Substitutions in an antibody Fv against a gammaproteobacterial aminopeptidase

The binder covers a surface of short helices and connecting loops on an aminopeptidase from Gammaproteobacteria, where acidic side chains lie among hydrophobic patches and exposed backbone. The sequence used here may represent just one domain of the enzyme.

Target sequence: MGVSQPAKFGEDWSDERVRGYLDRQPPAGDNADFHVLYTAYKHMRADDFARFLGYFLEAGRDIEARNADGQRLRDVIASHPQSAAFVQLLDDTAA

Starting Fv: VH: QVQLQQSGPELVKPGVSVKISCKASGYTFTDDYMYWVKQRPGQGLEWIGWIRPATGDTKYNEKFKGKATLTADTSSSTASMQLSSLTSEDSAVYFCARAYFAYLDYWGQGTSVTVSS VL: DIVLTQSPASLAVSLGQRATISCRASESVSFIPFTFMNWYQQKPGQPPKLLIYRASDLQSGIPARFSGSGSRTDFTLTINPVEADDVATYYCQQYRKMPYTFGSGTKLEIK

Modelled complex:
């Protein structure tokens, strides 16, 4: 387990810390991958979100995850004020 | 030590369904995703999908939607895959594999499914 | 879907020599600074075994004679020196985009 840790890019991140971020419990009925994306969006600056998306992909998570209303994160935040950088990051990650 | 023990070989007729089980031990079953992979004789490997046992969330390769159904029973630490409406194209060896991140670091021994007319 | 094309399809190498296996992706499997390419070994009658992750990182317990390199679309697995235990089929695998896909495989034999 320990020797499978990522290379030391961004020494602030350990496998345990990244997994802990990615395993936050969703509200009942919500998709876990959507919840994690939305939680990161709410709490991170765009630069931090870009790095988080790399770890999200590395963990095999679903960038196209949908909430109970059938919306992806991209769909939910498209009309939010100040979301343009995050929308671009989501579009670049999906591309 | 991590072990994934799959159910035994299946010899079945076309049109029926089969359920393959994968019992996990040596780690916390709900910590990691479980992947399923198909291998036809003399051919490569195909990702079927994954399940998150902690939540029951699934993601499927579109090619296998309607064919495969993934479930997990946390009380028995067992992931299962049901294959429906079997045809000769479904004859293969099927693996479960634990993902630490998207690295498939431990694999089950494989379950052979043979569909014969 | 990202198609992974391996070459050669089969390879015969003398003991002690170098084996080189290529994997080319139909589109980039990078998200800088991340690269989402793994290599697996499958010996006859056994499940696949993880050798390399992140294109170049050696999995725990894998001998250092295995190495991986490459970025974006072009990747190489190198075995040097080749030993008898290396008779197997080798697969590259991308996890940049779902559906995750595997290469067509390269069968290594000892000549």
């Amino acid at each position: 387990m320990g020797v499978s840790q990522p290379a030391k890019f961004g020494e602030d991140w350990s496998d345990e810390r990244v997994r802990g971020y990615l395993d936050r419990q969703p509200p009942a009925g919500d998709n876990a991958d959507f919840h994690v994306l939305y939680t990161a969006y709410k709490h991170m600056r765009a630069d931090d979100f870009a790095r988080f998306l790399g770890y999200f992909l590395e963990a095999g998570r679903d960038i196209e995850a949908r909430n109970a209303d059938g919306q992806r994160l991209r769909d939910v935040i498209a009309s939010h004020p100040q979301s343009a950088a995050f929308v671009q990051l989501l579009d670049d990650t999906a591309a | 030590q991590v072990q994934l023990q799959q159910s035994g070989p299946e010899l079945v007729k076309p049109g029926v369904s089969v359920k393959i089980s994968c019992k996990a031990s040596g780690y916390t079953f709900t910590d990691d995703y479980m992947y399923w992979v198909k291998q036809r004789p003399g051919q490569g490997l195909e990702w079927i999908g994954w399940i998150r046992p902690a939540t029951g969330d699934t993601k499927y390769n579109e090619k296998f939607k309607g064919k495969a159904t993934l479930t997990a029973d946390t009380s028995s630490s067992t992931a299962s895959m049901q294959l429906s409406s079997l045809t000769s194209e479904d004859s293969a060896v099927y693996f479960c594999a634990r993902a630490y991140f998207a690295y498939l670091d431990y694999w089950g021994q494989g379950t052979s499914v043979t569909v014969s007319s | 879907d990202i198609v992974l094309t391996q070459s050669p399809a089969s390879l015969a190498v003398s003991l002690g020599q170098r084996a080189t296996i290529s994997c080319r992706a139909s589109e980039s499997v990078s998200f800088i600074p991340f690269t989402f390419m793994n290599w697996y070994q499958q010996k006859p009658g056994q499940p696949p075994k993880l050798l390399i992750y992140r294109a170049s990182d050696l999995q725990s317990g894998i001998p250092a004679r295995f190495s991986g390199s490459g970025s974006r679309t072009d990747f190489t697995l190198t075995i040097n020196p080749v030993e008898a235990d290396d008779v197997a089929t080798y697969y590259c695998q991308q996890y940049r985009k779902m559906p995750y896909t595997f290469g067509s495989g390269t069968k290594l034999e000892i000549k």

All structures here are models, and every effect on binding is a prediction drawn from them rather than a measurement. HC and LC mark the binder's heavy and light chains, each numbered sequentially rather than by an antibody scheme. Each mutant is built on the best design so far, called the parent.

At the outset, CDR-H3 and the light chain loops gather around the target helix bearing Leu57 and Glu58, where LC Arg54 forms a salt bridge with Glu58. CDR-H1 and CDR-H2 reach the target's Asn31 to Asp33 and Gly60 to Asp62, while CDR-L3 extends to its C-terminal end.

With HC D31E, the complex is predicted to stay about as stable as before. Neither aspartate nor the longer glutamate makes steady contact with the target from this CDR-H1 position, and the parent is kept.

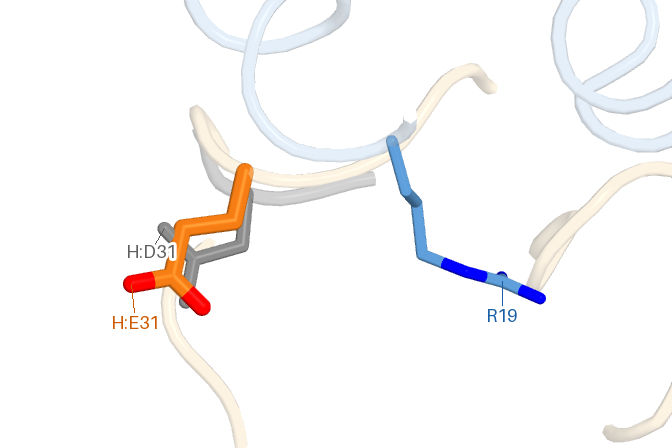
HC D31E near target Arg19, with the old side chain in gray, the new one in orange and the target in blue. In every panel, a dashed line is a polar contact in that particular model; only those that persist from model to model count as bonds in the text.

Introduced into the binder, LC M98F improves the predicted affinity. In CDR-L3, methionine rests against target Asp62, whereas phenylalanine lies against both Arg61 and Asp62. Its flat ring probably covers this loop more fully. An unfavorable approach of HC Arg52 to target Arg61 also disappears, though so does the hydrogen bond from LC Tyr100 to the target's Gly60 backbone. This mutant becomes the parent.

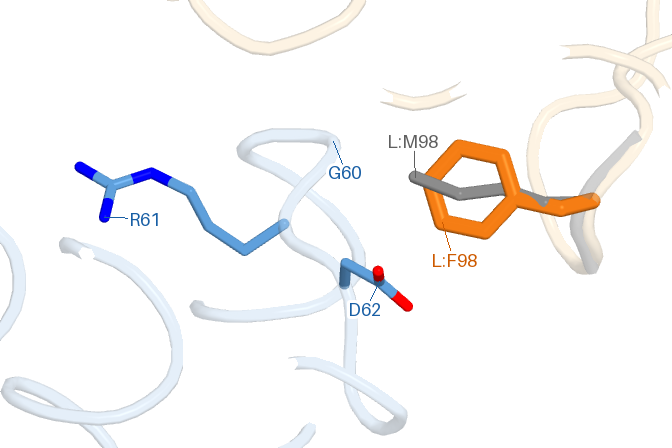
LC M98F beside target Gly60, Arg61 and Asp62.

HC Y103A, when compared with the parent, produces roughly equivalent modeled binding. This CDR-H3 tyrosine donates a hydrogen bond to target Glu58, which alanine cannot reach. The bond appears dispensable, perhaps because Glu58 has other partners. The parent stands.

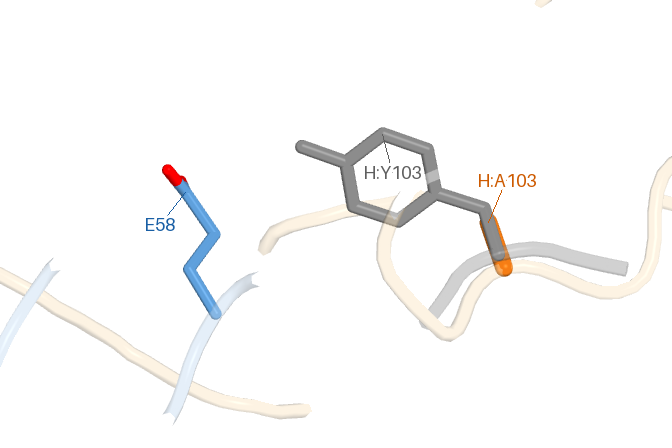
HC Y103A beside target Glu58.

Owing to HC R52Q with LC F34W, Y95I and F98H, the modeled complex weakens. LC Trp34 adds a hydrogen bond to target Glu58, and LC Tyr100 regains its bond to Gly60. However, HC Gln52 leaves target Ala32, LC Ile95 only grazes Glu58 where tyrosine sat against it, and LC His98 loses Arg61. The lost packing may outweigh the new bonds, although no single substitution can be blamed. The set is discarded.

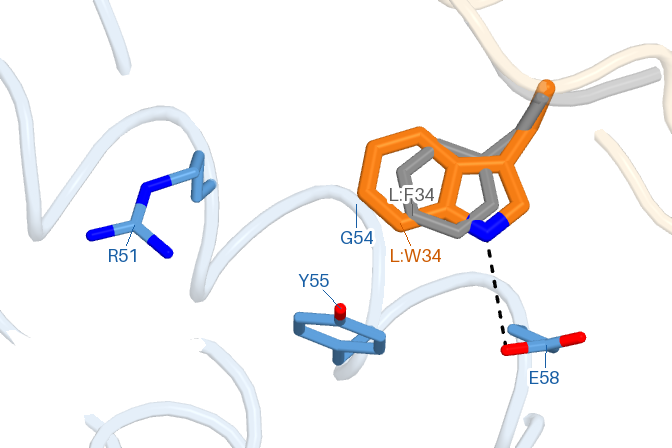
LC F34W with target Arg51, Gly54, Tyr55 and Glu58.

Introduced together, HC R52K and LC P33D, F36L and K97R raise the expected affinity. LC Arg97 hydrogen bonds to the backbone of target Ala94 as well as Ala95, the residue that lysine already held. Arginine's branched set of donors is well suited to exposed carbonyls. HC Lys52 and LC Leu36 preserve their predecessors' packing, and LC Asp33, like proline, makes no steady contact. Nearby, LC Ile32 settles on target Ala50, LC Arg54 lies closer along Glu58, and LC Arg96 gains a bond to the Asp92 backbone. The credit belongs to the group, and all four substitutions pass into the new parent.

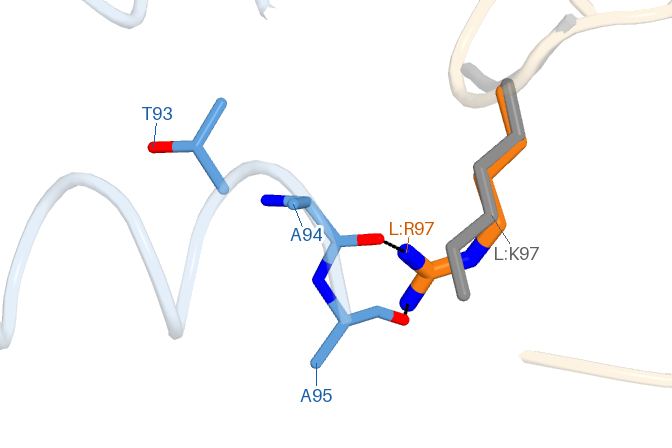
LC K97R with target Thr93, Ala94 and Ala95.

Compared with that parent, HC Y33R, T55R and Y103S produce looser predicted binding. HC Tyr33 hydrogen bonds to target Asp33 and Arg61 and leans on the latter. Arginine forms a salt bridge with Asp33 but brings positive charge close to Arg61. HC Arg55 reaches target Pro26 and the Pro27 and Asp30 backbone, while HC Ser103 gives up only a marginal contact. Meanwhile, HC Trp50, Lys52 and Asp57 all lose packing. Repulsion and a disturbed CDR-H2 are plausible causes, and the parent is kept.

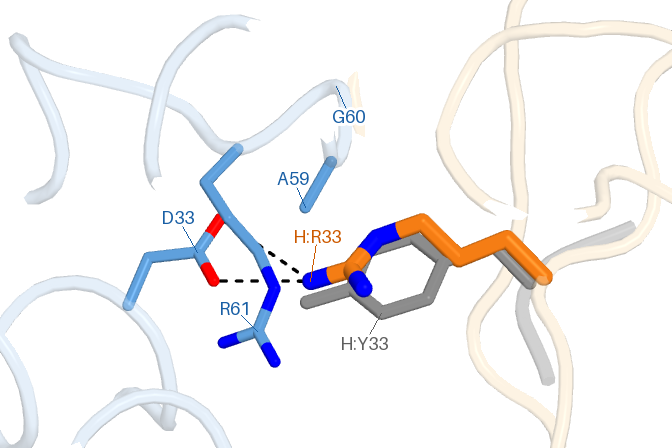
HC Y33R with target Asp33, Ala59, Gly60 and Arg61.

Owing to HC Y33S, D57N and F101N with LC R96S, the complex is predicted to weaken greatly. HC Ser33 loses the tyrosine's contacts, and HC Asn57 lacks the aspartate's hydrogen bond to the target's Ala32 backbone. HC Asn101 keeps target Ala59 but releases Arg19 and Glu58, while LC Ser96 is too short to hold the Asp92 and Thr93 backbone. HC Trp50 also loses its bond to target Gly60. A new salt bridge from HC Lys52 to target Asp33 apparently cannot offset such widespread losses, and the mutant is dropped.

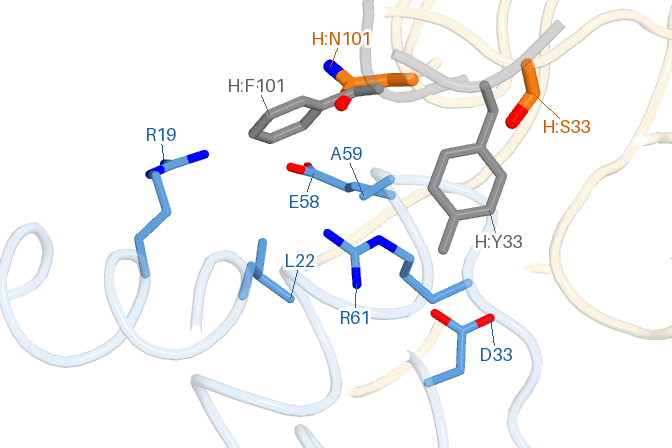
HC F101N and Y33S with target Arg19, Leu22, Asp33, Glu58, Ala59 and Arg61.

Introduced alone, HC D57L severely compromises the predicted affinity. Leucine in CDR-H2 still rests on target Asn31, but it cannot accept a hydrogen bond from the Ala32 backbone. That bond, also absent with asparagine, is probably an important anchor. The parent retains aspartate.

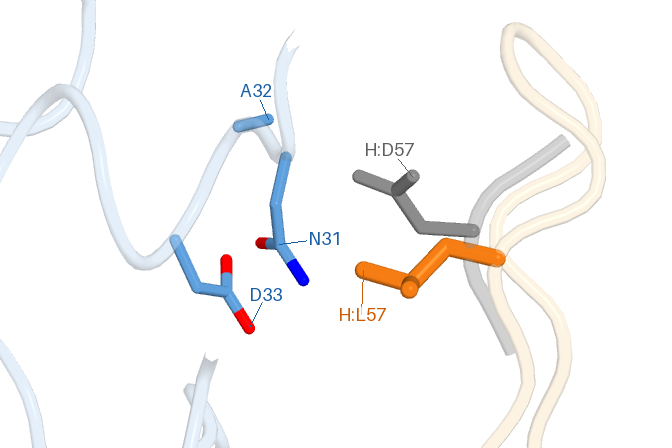
HC D57L with target Asn31, Ala32 and Asp33.

HC Y33H, A102G and Y103R with LC F34E produce far looser modeled binding than the parent and are set aside. The mutant has no reliable placement on the target, so its contacts cannot be read. In the parent, LC Phe34 covers target Gly54 and Tyr55. Glutamate there would replace a hydrophobic ring with negative charge near Glu58, one possible cause among several.

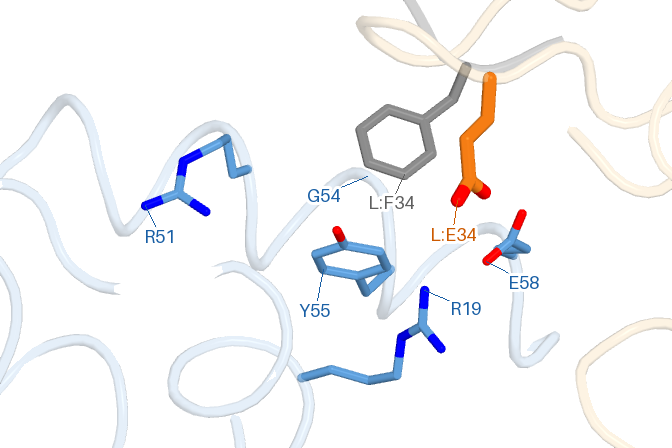
LC F34E overlaid on the parent's pose, with target Arg19, Arg51, Gly54, Tyr55 and Glu58.

Owing to HC F101W and A102L with LC R96P and R97S, the predicted complex weakens sharply, and its geometry is again uncertain. The larger CDR-H3 side chains may crowd the target around Glu58 and Ala59, while proline and serine remove the arginines that grip its C-terminal backbone. These explanations cannot be separated, and the parent stands.

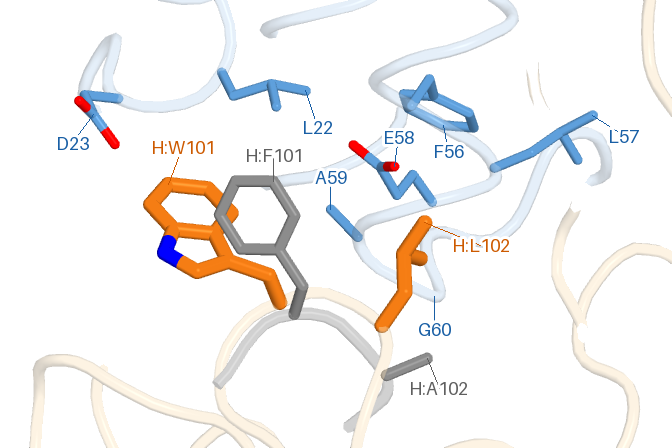
HC F101W and A102L overlaid on the parent's pose, with target Leu22, Asp23 and Phe56 through Gly60.

Introduced by itself, HC F101G largely conserves the expected affinity. Phenylalanine lies against target Arg19, Glu58 and Ala59, whereas glycine merely brushes the last two. The ring therefore seems to offer little net benefit despite its contacts. The parent is unchanged.

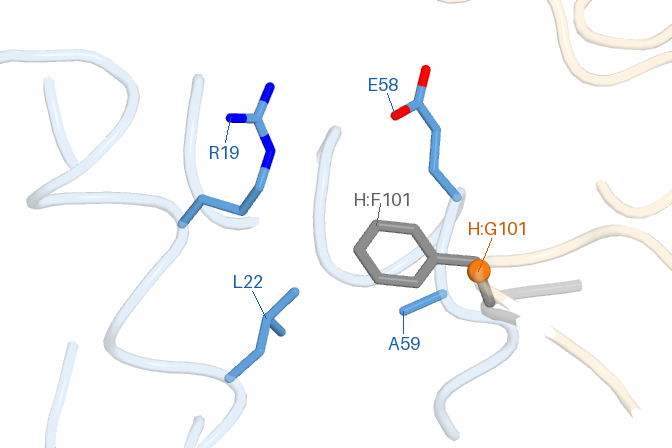
HC F101G with target Arg19, Leu22, Glu58 and Ala59.

HC Y33T, A54E and F101G, when compared with the parent, give similar predicted binding. HC Thr33 loses the bonds to target Asp33 and Arg61, but HC Lys52 now pairs with Asp33, possibly compensating. HC Glu54 only skims target Gln25, where alanine had no steady contact, and HC Gly101 again makes slight contact. Nothing is carried forward.

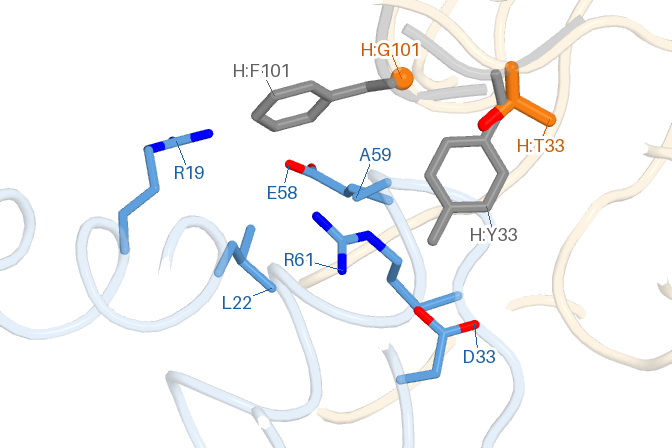
HC F101G and Y33T with target Arg19, Leu22, Asp33, Glu58, Ala59 and Arg61.

Owing to HC Y33G, the modeled complex weakens. The tyrosine's contacts vanish, and HC Lys52 trades its packing on target Ala32 for the salt bridge with Asp33. HC Trp50 also loses its bond to target Gly60, as in the serine-containing mutant. This suggests that the side chain at HC position 33 helps support its neighbors. Tyrosine stays.

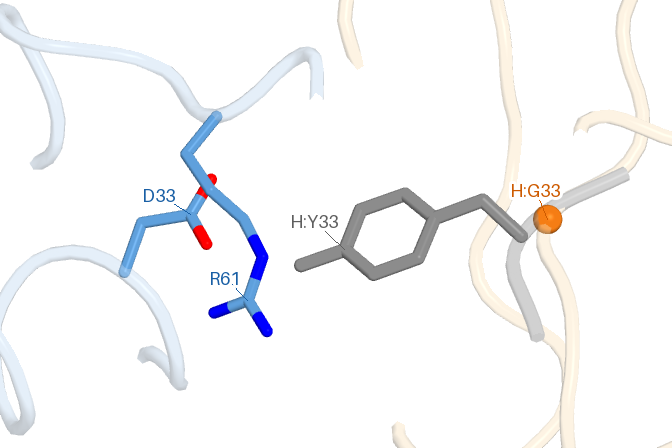
HC Y33G with target Asp33 and Arg61.

Introduced together into CDR-H3, HC A99G, F101G and Y103A improve the predicted affinity. Position 99 has no steady target contact before or after, and the other two substitutions remove aromatic rings. HC Tyr100 now settles on target Glu58 and Ala59, while HC Ala102 loses its backbone hydrogen bond to Glu58. A smaller, more flexible loop may allow this rearrangement. F101G and Y103A were each about neutral alone, but A99G is never tested separately, so the gain belongs to the combination. It becomes the parent.

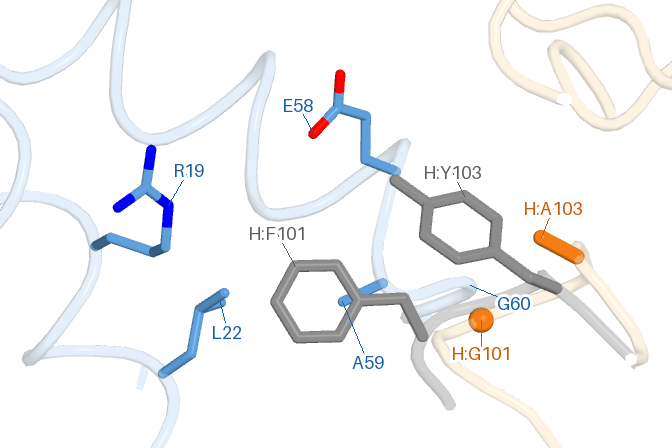
HC F101G and Y103A with target Arg19, Leu22, Glu58, Ala59 and Gly60.

HC Y33T in this parent produces about equivalent modeled binding and is not adopted. Threonine gives up target Asp33 and Arg61, and HC Lys52 again shifts from Ala32 to Asp33. That shift also occurs with glycine, so it cannot fully explain the tolerance. Threonine differs in leaving the bond from HC Trp50 to target Gly60 intact, perhaps because its branched side chain gives enough support.

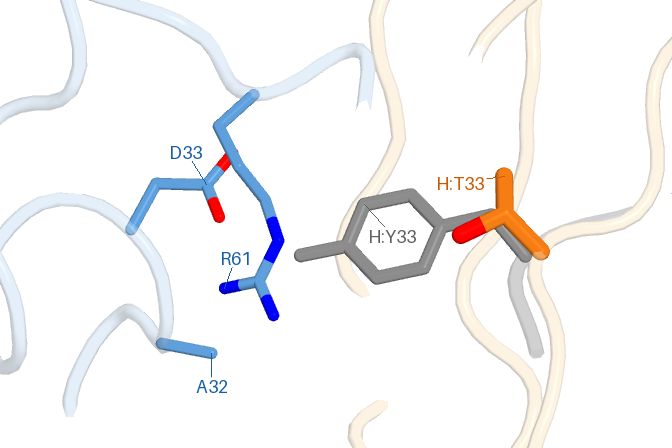
HC Y33T with target Ala32, Asp33 and Arg61.

The best design overall carries HC R52K, A99G, F101G and Y103A with LC P33D, F36L, K97R and M98F. It is predicted to bind far better than the starting Fv, with a confidently modeled interface.

Final Fv: VH: QVQLQQSGPELVKPGVSVKISCKASGYTFTDDYMYWVKQRPGQGLEWIGWIKPATGDTKYNEKFKGKATLTADTSSSTASMQLSSLTSEDSAVYFCARGYGAALDYWGQGTSVTVSS VL: DIVLTQSPASLAVSLGQRATISCRASESVSFIDFTLMNWYQQKPGQPPKLLIYRASDLQSGIPARFSGSGSRTDFTLTINPVEADDVATYYCQQYRRFPYTFGSGTKLEIK

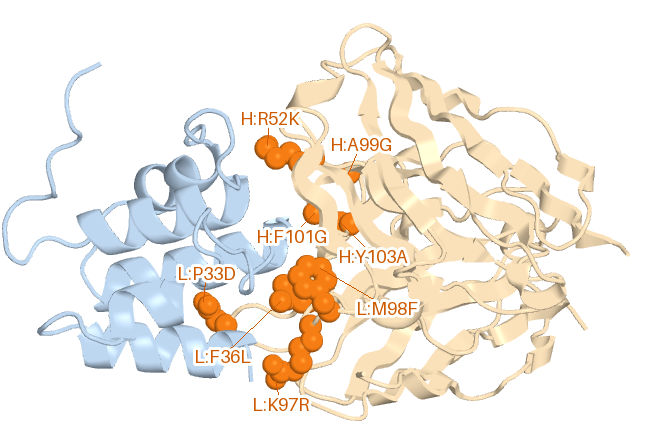
The final complex, with the target in pale blue, the binder in pale orange and side chains that differ from the start as orange spheres.

Against this target, the predictions favor hydrophobic cover of the helix from Ala50 to Ala59, supplied by LC Phe31, Ile32, Phe34, Leu36 and Tyr95 and HC Tyr100, with LC Arg54 balancing Glu58. They favor phenylalanine at LC position 98 over the target's Arg61 and Asp62, beside the salt bridge from HC Lys59 to Asp62. Exposed target backbone calls for polar partners: aspartate at HC position 57 for Ala32, HC Trp50 and LC Tyr100 for Gly60, and arginines at LC positions 96 and 97 for the C-terminal end. HC position 33 accepts tyrosine or threonine, and small residues at HC positions 99, 101 and 103 do well together.

The clearest substitutions to avoid are leucine at HC position 57 and glycine at HC position 33. More tentatively, since the evidence comes from combined mutants, the predictions disfavor positive charge beside target Arg61, negative charge at LC position 34, added bulk at HC positions 101 and 102, and loss of the CDR-L3 arginines.